# Side-chain changes in a minibinder against an FtsH-like protein

The surface covered by the binder was largely helical, with exposed aromatic and aliphatic side chains bordered by asparagines and basic residues. It belonged to a bacterial target annotated as a cell division protease FtsH-like protein, possibly a single domain of it. All structures and binding effects described here were computed and await experimental confirmation.

Target sequence: MYDYLIVTHIPAFYKINLYNELNKKLNIFVIFIASDTDEKRSNDFSNLANANFKYKVLFDGNFQSRNIFINISNINKMLKILKFKRLIVSGWDLIEFWYLVFSNKKIKNYLTLESTIIESSHKNIKGFIKKIFLSRISTVFASGQLHLQLLNVLNYLGNVKVTKGVGIINKPSYEIIEKEYNKNFLYIGRLSSVKNLEMMVTVFNELPEFSLTIIGDGSQKNMLQNIANSNIMFKNSINNNMLKAEFLNHDIFILPSLSEPWGLVIEESLYFGLPVIISKNCGASELISNGVNGYIFNPKDKKGLKNIILNIDQSTYQNLIDGVSKFSLQQKDKEQVNTYL

Starting binder sequence: DEPPELAKEIMREMMKMAKDPEGLQKVADEVRRRRRRRSDDDDDDGDDGDDDDDEIEWLLETLKMYAKKNPKHNPRLLELVERLERLLEEEARR

In silico complex, binder last:
């Protein structure tokens, strides 16, 4: 009956958007392991009222508080009544996913792989464990090229389809306005060590004619504030619906992560018309062509980042804006959806 | 291949024990608390410590502890987990 049974962590807004598009062309049923991951933050981060597909939430509460074995019992009950052609599990990190792929026929088992060769342990015993999981998978949806590299080093020989994404972002309307280059740079995200923000702050400390706005919270916030010069501003975390104003008020987005499985904020930046300067270790870096819609750099190369920033002037900025305007997220989203057909 | 078949048998035995999912979860929570204390890191890294690699180790430790604490548990589960752990250790030495 269903073309896909999809099992995934939580009803994140970008997954809901993707599944809504899938449900226009396919008959799907979605099982969400839990309803939320941050009980204090968002009463509507997982607002399933927007879902146009059939679904079940196994645990109504914070993901970290779930009873895994009650979840497995409930999954087993549902497998007795659901009829489906293919099963998608959304990773190899949950015991529920392991149970599912070892309980279902291999030919029906599909994996959404959102881990990359950069952050995923793939050597020694941990690589061997992942090979055991993959032995039960007949098709992998890989988010991008870094994800394909992980499958290659794990010697996966099954079918692979590249989605070029991990979901579909919200696309609020906005007015396209001619921009002057005012050297205003933007970062939005967690303030943790993996985001490599200390290096970025050190670069902008040396560039007083450039400004940087850092929006977010995290363990490094106080340290970053203490070392930052006056050209660097910090703002608290904002809701997704407020991101539009921040993107429109800045010129270039930077994501210098040491590791970033995809980086949906890169897609958001491009949607709002901002060129990006991003680490080569971002999964979404494959959406960027150097000098066209942004720049890709080695996150360990501080001088490289500094040189990229210094070499952007009014003329090159206009070329970058033009390149971003020719990038179609709508086309990318259609191609993403089509990989499931 | 023997390791995927062992994993399949472990999942079957775990399903039989799903008649006591709350008891199994109590053991799982205790194992997670013990693992957190052993890996007591300074700070900050609270990003990816719970990813896919750690979950399998946590599961195996949980199943062993549960099997030892419940006198009616199936000794088959303990045997299967120990066999899989030995195969994983042998692979790590290669």
């Amino acid at each position: 009956m269903y073309d896909y049974l999809i099992v995934t962590h939580i009803p994140a807004f970008y997954k809901i958007n993707l599944y809504n598009e899938l449900n226009k062309k396919l008959n799907i049923f979605v099982i969400f392991i839990a309803s939320d991951t941050d009980e204090k933050r968002s009463n509507d981060f997982s607002n399933l009222a927007n879902a146009n597909f059939k679904y079940k939430v196994l645990f109504d509460g914070n993901f970290q508080s779930r009873n895994i074995f009650i979840n497995i019992s409930n999954i087993n009950k549902m497998l007795k009544i659901l009829k489906f052609k293919r099963l998608i599990v959304s990773g190899w990190d949950l015991i529920e996913f392991w149970y599912l792929v070892f309980s279902n026929k291999k030919i029906k088992n599909y994996l959404t792989l959102e881990s990359t060769i950069i952050e995923s342990s793939h050597k020694n015993i941990k690589g061997f464990i992942k090979k055991i999981f993959l032995s039960r998978i007949s098709t992998v949806f890989a988010s991008g090229q870094l994800h394909l590299q992980l499958l290659n080093v794990l010697n996966y020989l099954g079918n692979v389809k590249v989605t070029k994404g991990v979901g579909i972002i919200n696309k609020p309307s906005y007015e396209i306005i001619e921009k002057e280059y005012n050297k205003n740079f933007l970062y939005i995200g967690r303030l943790s060590s993996v985001k490599n923000l200390e290096m970025m702050v050190t670069v902008f400390n040396e560039l007083p004619e450039f400004s940087l706005t850092i929006i977010g919270d995290g363990s490094q916030k106080n340290m970053l504030q203490n070392i930052a010069n006056s050209n660097i501003m910090f703002k608290n975390s904002i809701n997704n619906n407020m991101l539009k104003a921040e993107f429109l008020n800045h010129d270039i987005f930077i994501l210098p992560s040491l590791s970033e499985p995809w980086g949906l904020v890169i897609e958001e930046s491009l949607y709002f018309g901002l060129p990006v300067i991003i680490s080569k270790n971002c999964g979404a870096s494959e959406l960027i062509s150097n000098g066209v819609n942004g720049y890709i750099f080695n996150p360990k190369d501080k001088k490289g980042l500094k040189n990229i920033i210094l070499n952007i002037d009014q003329s090159t900025y206009q070329n970058l804006i033009d390149g971003v305007s020719k990038f179609s997220l709508q086309q990318k989203d259609k191609e993403q959806v089509n990989t499931y057909l | 291949d023997e390791p995927p078949e062992l994993a399949k048998e472990i999942m079957r035995e775990m399903m039989k024990m799903a008649k006591d999912p709350e008891g199994l979860q109590k053991v799982a929570d205790e194992v997670r608390r013990r693992r957190r204390r052993r890996s007591d890191d300074d700070d900050d890294d609270g990003d990816d410590g719970d990813d896919d690699d750690d979950e399998i180790e946590w599961l195996l430790e949980t199943l062993k502890m549960y099997a030892k604490k419940n006198p009616k548990h199936n000794p088959r589960l303990l045997e299967l987990v120990e066999r899989l752990e030995r195969l994983l250790e042998e692979e790590a030495r290669r």

In the 94-residue starting design, helix 1 ran across target W98, Y99 and F102, while helix 2 covered target F69. Helix 3 reached target W92, I95 and K130, and helix 4 met target I125 and F128. Each variant was made from the current lead, initially this design, and all changes refer to binder positions.

## 1. P3Y+M11E+A92Q

Carrying P3Y+M11E+A92Q, the modelled complex appeared less stable than the current lead. In helix 1, M11 had rested against target W98, Y99 and F102; glutamate kept only F102 and formed a salt bridge with target R136. Binder Y3 lost target I132, Q92 made no lasting contact, and the binder shifted. The salt bridge may have been poor compensation for uncovering aromatic surface, although no change was isolated.

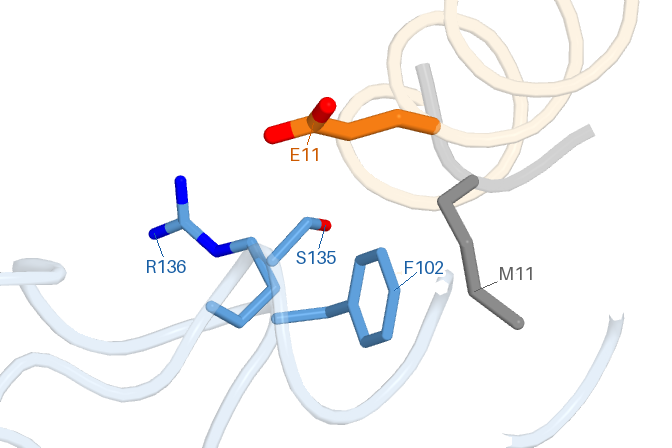
M11E beside target F102, S135 and R136, with the old binder overlaid on the new pose, the old side chain gray, the new orange and target residues blue. Throughout, dashed lines are the polar contacts of just the one model drawn; the text goes by what most predictions agree on, which may be fewer bonds.

## 2. A7E+R32L+D47Q+L88F

The A7E+R32L+D47Q+L88F variant was expected to bind less tightly than the current lead. As the binder shifted, position 7 exchanged target F102 for F128, and position 88 in helix 4 exchanged target F128 for N124. Binder L32 settled against target N67 and I68, while Q47 stayed free. A charge at the hydrophobic site of A7 was one plausible cost.

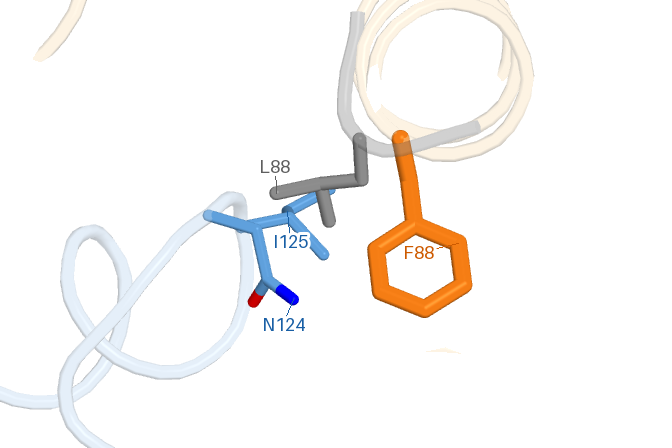
L88F beside target N124 and I125, with the old binder overlaid on the new pose.

## 3. M11E+D44A+E91M

Relative to the current lead, M11E+D44A+E91M was predicted to bind far worse. Binder M11 had covered the target's aromatic patch, E91 had touched target F128, and loop residue D44 had lacked a steady partner. The variant could not be placed reliably, so no new contacts explained the result, though the recurrence of M11E cast suspicion on it.

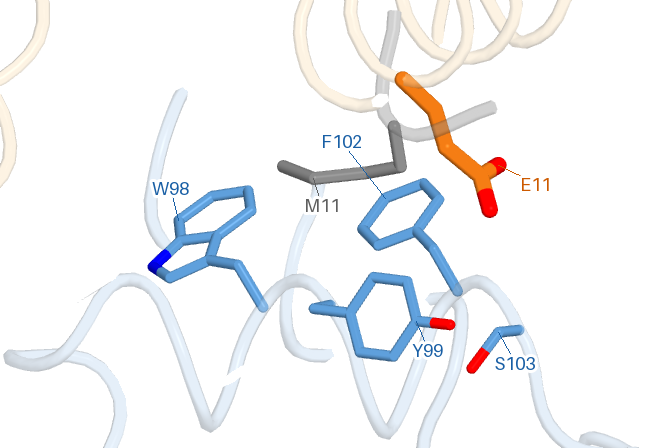
M11E with target W98, Y99, F102 and S103.

## 4. D53N+I56V+A92K

Carrying D53N+I56V+A92K, the modelled complex appeared about as stable as the current lead. In helix 3, N53 stayed against target K126 and hydrogen-bonded to its backbone, V56 retained target W98, and both reached target I129. Binder K92 met target I125. Losses elsewhere, including the hydrogen bond from binder Q25 to the backbone of target I68, may have offset these gains. The changes were not kept.

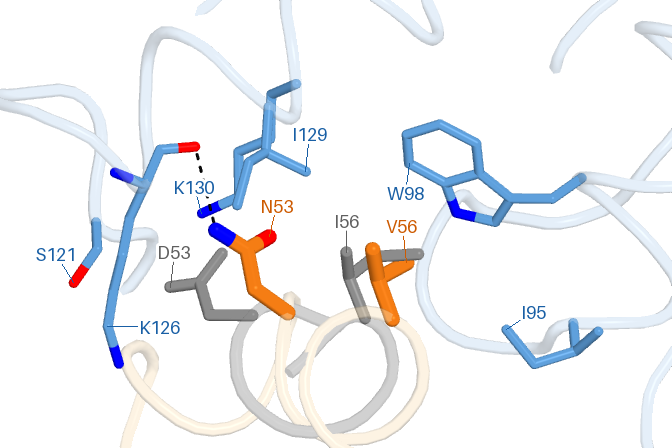
D53N+I56V among target W98, K126 and I129.

## 5. L87V

The L87V variant was expected to bind about as well as the current lead. In helix 4, valine touched target F128 where leucine had made no lasting contact. This apparently added little, and leucine was retained.

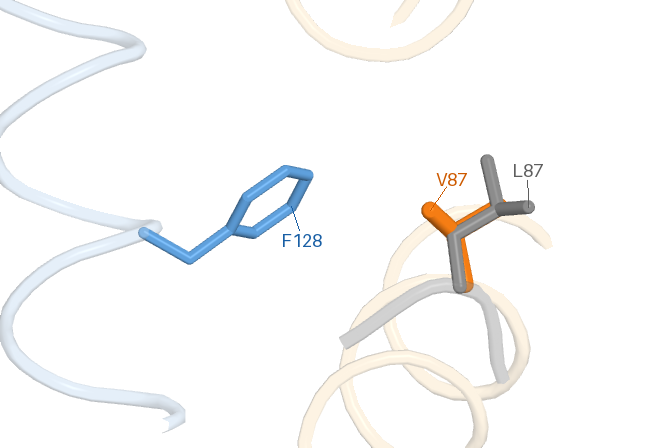
L87V beside target F128.

## 6. K8I+P21A+L88Y+E91Q

Relative to the current lead, K8I+P21A+L88Y+E91Q was predicted to bind worse. Binder I8 removed a positive charge near target R136 and met target F102, while Y88 hydrogen-bonded to the backbone of target I125 and Q91 kept target F128. However, binder A21 lost target I70, the pose moved, and binder Q25 and L59 left target F69. Both aromatic replacements of L88 thus accompanied displacement, suggesting excess bulk, though neither was tested alone.

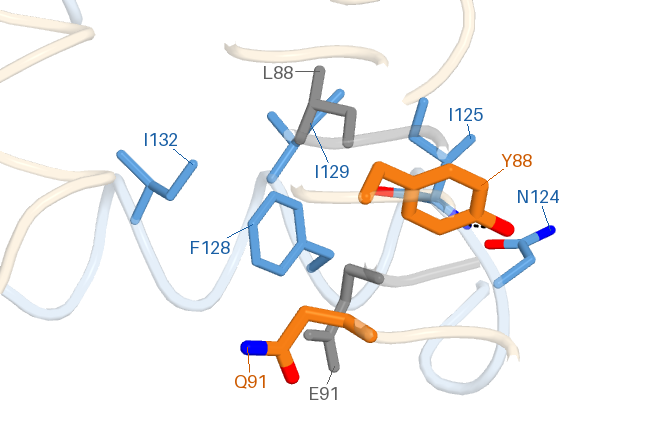
L88Y+E91Q beside target N124, I125 and F128.

## 7. E22G+L24A+R32K+D52Y

Carrying E22G+L24A+R32K+D52Y, the modelled complex appeared less stable than the current lead. In helix 3, D52 had hydrogen-bonded to target W92 and paired with target K130; tyrosine instead lay against target E119 and S259 in a different binding arrangement. In helix 2, A24 kept target F69, K32 met target S65, and G22 had no steady partner. Either tyrosine's bulk or a helix loosened by glycine could have contributed.

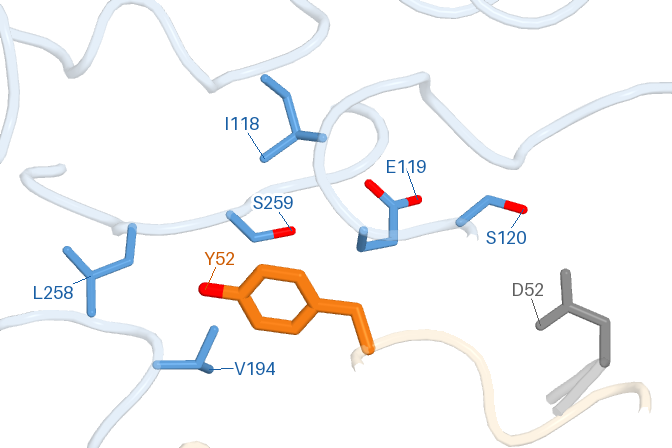
D52Y beside target E119 and S259, with the old binder overlaid on the new pose.

## 8. P3D+P4N+M14V

The P3D+P4N+M14V variant was expected to bind less tightly than the current lead. In helix 1, N4 gained a hydrogen bond to target S135 and V14 retained target F69. Binder D3, like Y3 earlier, kept target F128 but lost I132. That loss may have mattered, as may valine's weaker preference for helices.

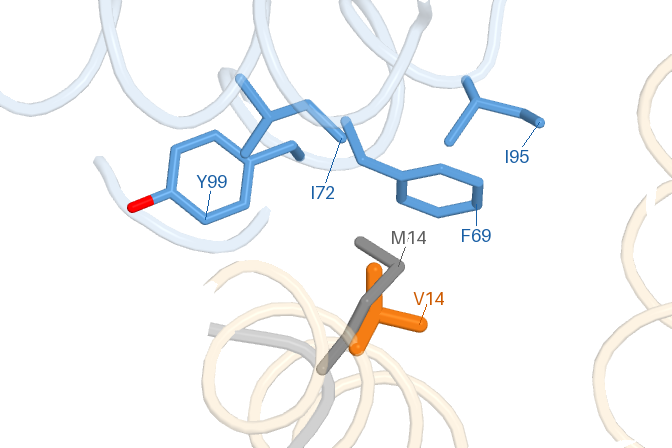
M14V among target F69, I72, I95 and Y99.

## 9. G49D

Relative to the current lead, G49D was predicted to bind about the same. This previously free loop position only grazed target P261, and the change was not kept. The salt bridge between binder D52 and target K130 disappeared without evident cost, suggesting that it contributed little.

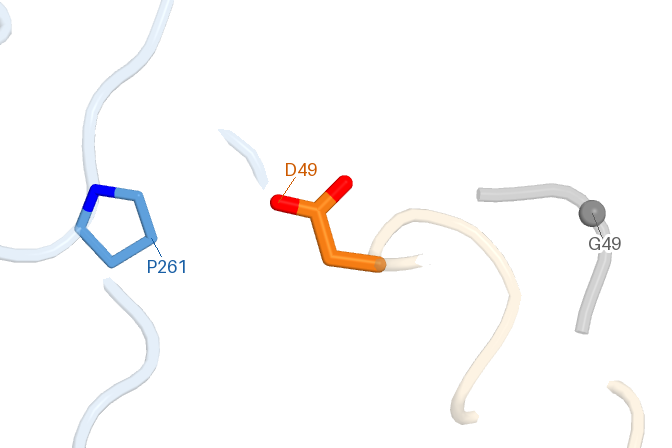
G49D near target P261, with the old binder overlaid on the new pose.

## 10. P3A+G49D+L59F

Carrying P3A+G49D+L59F, the modelled complex appeared more stable than the current lead. Binder A3 preserved proline's contacts with target F128 and I132, and F59 in helix 3 preserved leucine's with target F69 and I95. Binder D49 had no steady partner, while M15 gained target I72. Since G49D alone had been neutral, the benefit probably arose from P3A, L59F or both, perhaps through fuller packing by the aromatic ring. All three changes were carried forward.

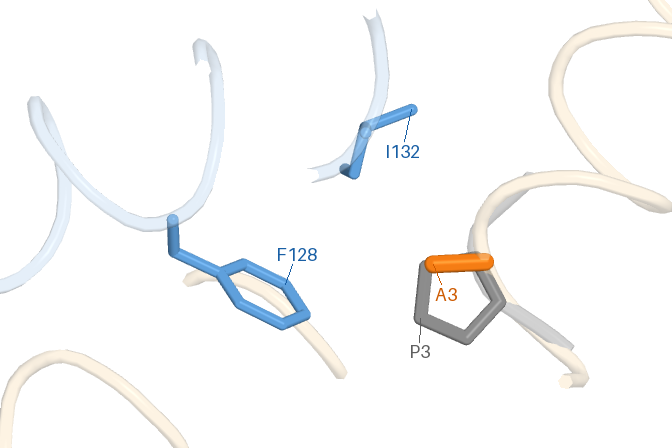
P3A beside target F128 and I132.

## 11. A7M

The A7M variant was expected to bind more tightly than the current lead. Alanine in helix 1 had reached only target F102, whereas methionine spanned W98 and F102. Binder D53 also gained a hydrogen bond to target S121, and E57 met target I129. A long, flexible, nonpolar side chain apparently suited the aromatic patch, consistent with the poorer result of the variant containing A7E. This single change was carried forward.

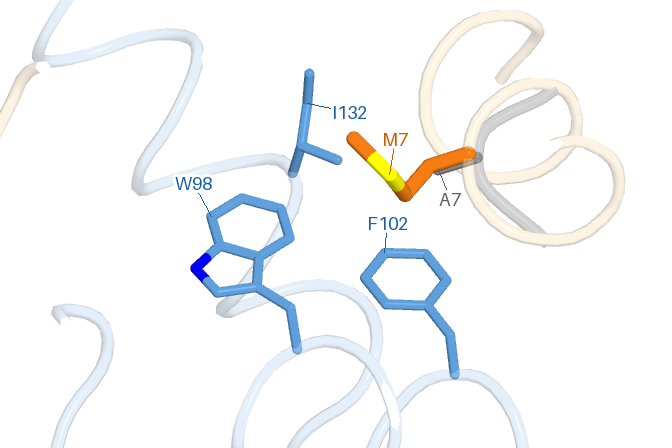
A7M beside target W98, F102 and I132.

## 12. E91A

Relative to the current lead, E91A was predicted to bind worse. Alanine in helix 4 still touched target F128, but the binder shifted, drawing its P4 away from target S135 and its M15 from target I72 and N76. Glutamate may have helped to hold the orientation, although its local contact did not reveal how.

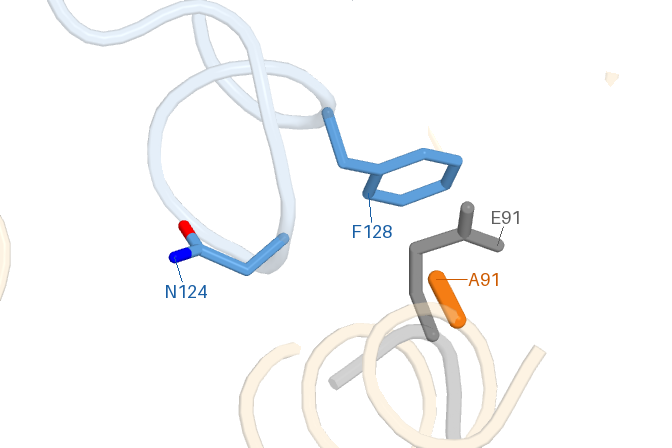
E91A beside target N124 and F128.

## 13. P21Q

Carrying P21Q, the modelled complex appeared about as stable as the current lead. Glutamine in helix 2 reproduced proline's contacts with target F69 and I70 and kept the hydrogen bond from its own backbone to target N67. The proline ring therefore seemed dispensable, but the change was not adopted.

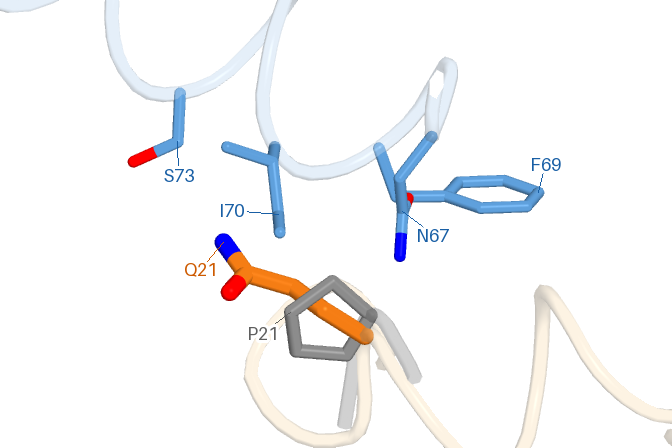
P21Q beside target N67, F69, I70 and S73.

## 14. P4Y+E22L+D48N

The P4Y+E22L+D48N variant was expected to bind less tightly than the current lead. Binder Y4 exchanged target S135 for F102 and R136, hydrogen-bonding to the latter. Binder L22 remained peripheral and N48 had no steady partner, while D53 lost its hydrogen bond to the backbone of target S121. These contacts did not clearly explain the decline.

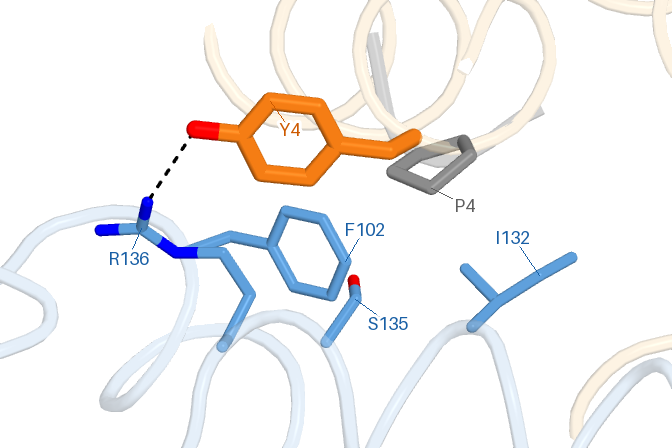
P4Y among target F102, I132, S135 and R136.

## 15. A18L+D52L+E57F+R86A

Relative to the current lead, A18L+D52L+E57F+R86A was predicted to bind better. In helix 1, L18 reached target F69, I72 and S73, where alanine had made no lasting contact. In helix 3, D52 had sat near the like charge of target D93; leucine instead nestled among target W92, W98, I129 and K130. Binder position 57 moved from target I129 to I125, and position 86 stayed outside the interface. Broader hydrophobic coverage and relief of repulsion were plausible causes, though no change could be credited individually. All four were kept.

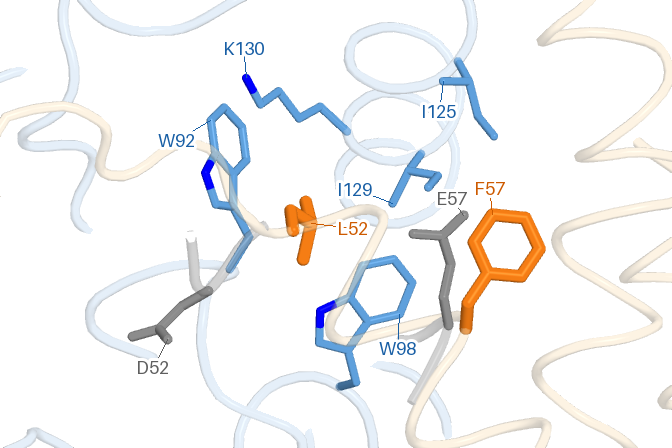
D52L+E57F among target W92, W98, I125, I129 and K130, with the old binder overlaid on the new pose.

## The final design and the target's preferences

The best design combined P3A+A7M+A18L+G49D+D52L+E57F+L59F+R86A and was predicted to bind far better than the starting design, with a confidently modelled interface.

Final binder sequence: DEAPELMKEIMREMMKMLKDPEGLQKVADEVRRRRRRRSDDDDDDGDDDDDLDDEIFWFLETLKMYAKKNPKHNPRLLELVERLEALLEEEARR

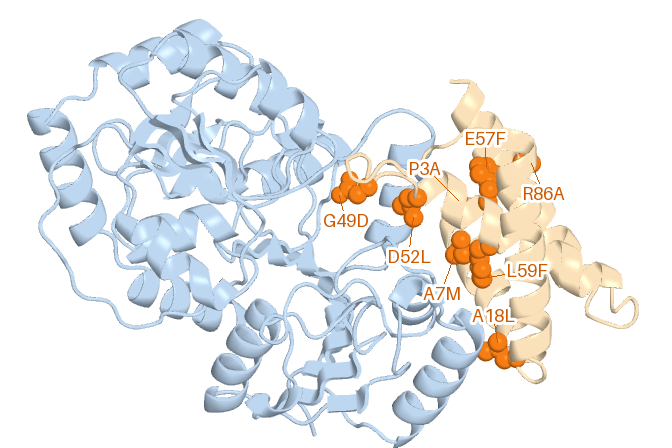
The whole final complex, with the target pale blue, the binder pale orange and side chains differing from the start as orange spheres.

The predictions favored nonpolar coverage of the target's exposed aromatic residues. Binder M7 and M11 covered target W98, Y99 and F102, with A7M the only improvement isolated by a single change. Binder M14, L18, P21, L24 and F59 surrounded target F69, while binder L52 and I56 lay against target W98 and I129. Binder A3, L88 and E91 covered target F128.

The preferred pattern was thus a compact residue at binder position 3, flexible hydrophobic residues at 7 and 11, leucine at 18, 52 and 88, phenylalanine at 57 and 59, and glutamate retained at 91. Mostly on evidence from combined changes, the predictions argued against acidic residues at 3, 7 and 11, and against large aromatic residues at 3, 4, 52 and 88. New hydrogen bonds and salt bridges did not reliably improve predicted binding, and every variant that displaced the binder fared worse.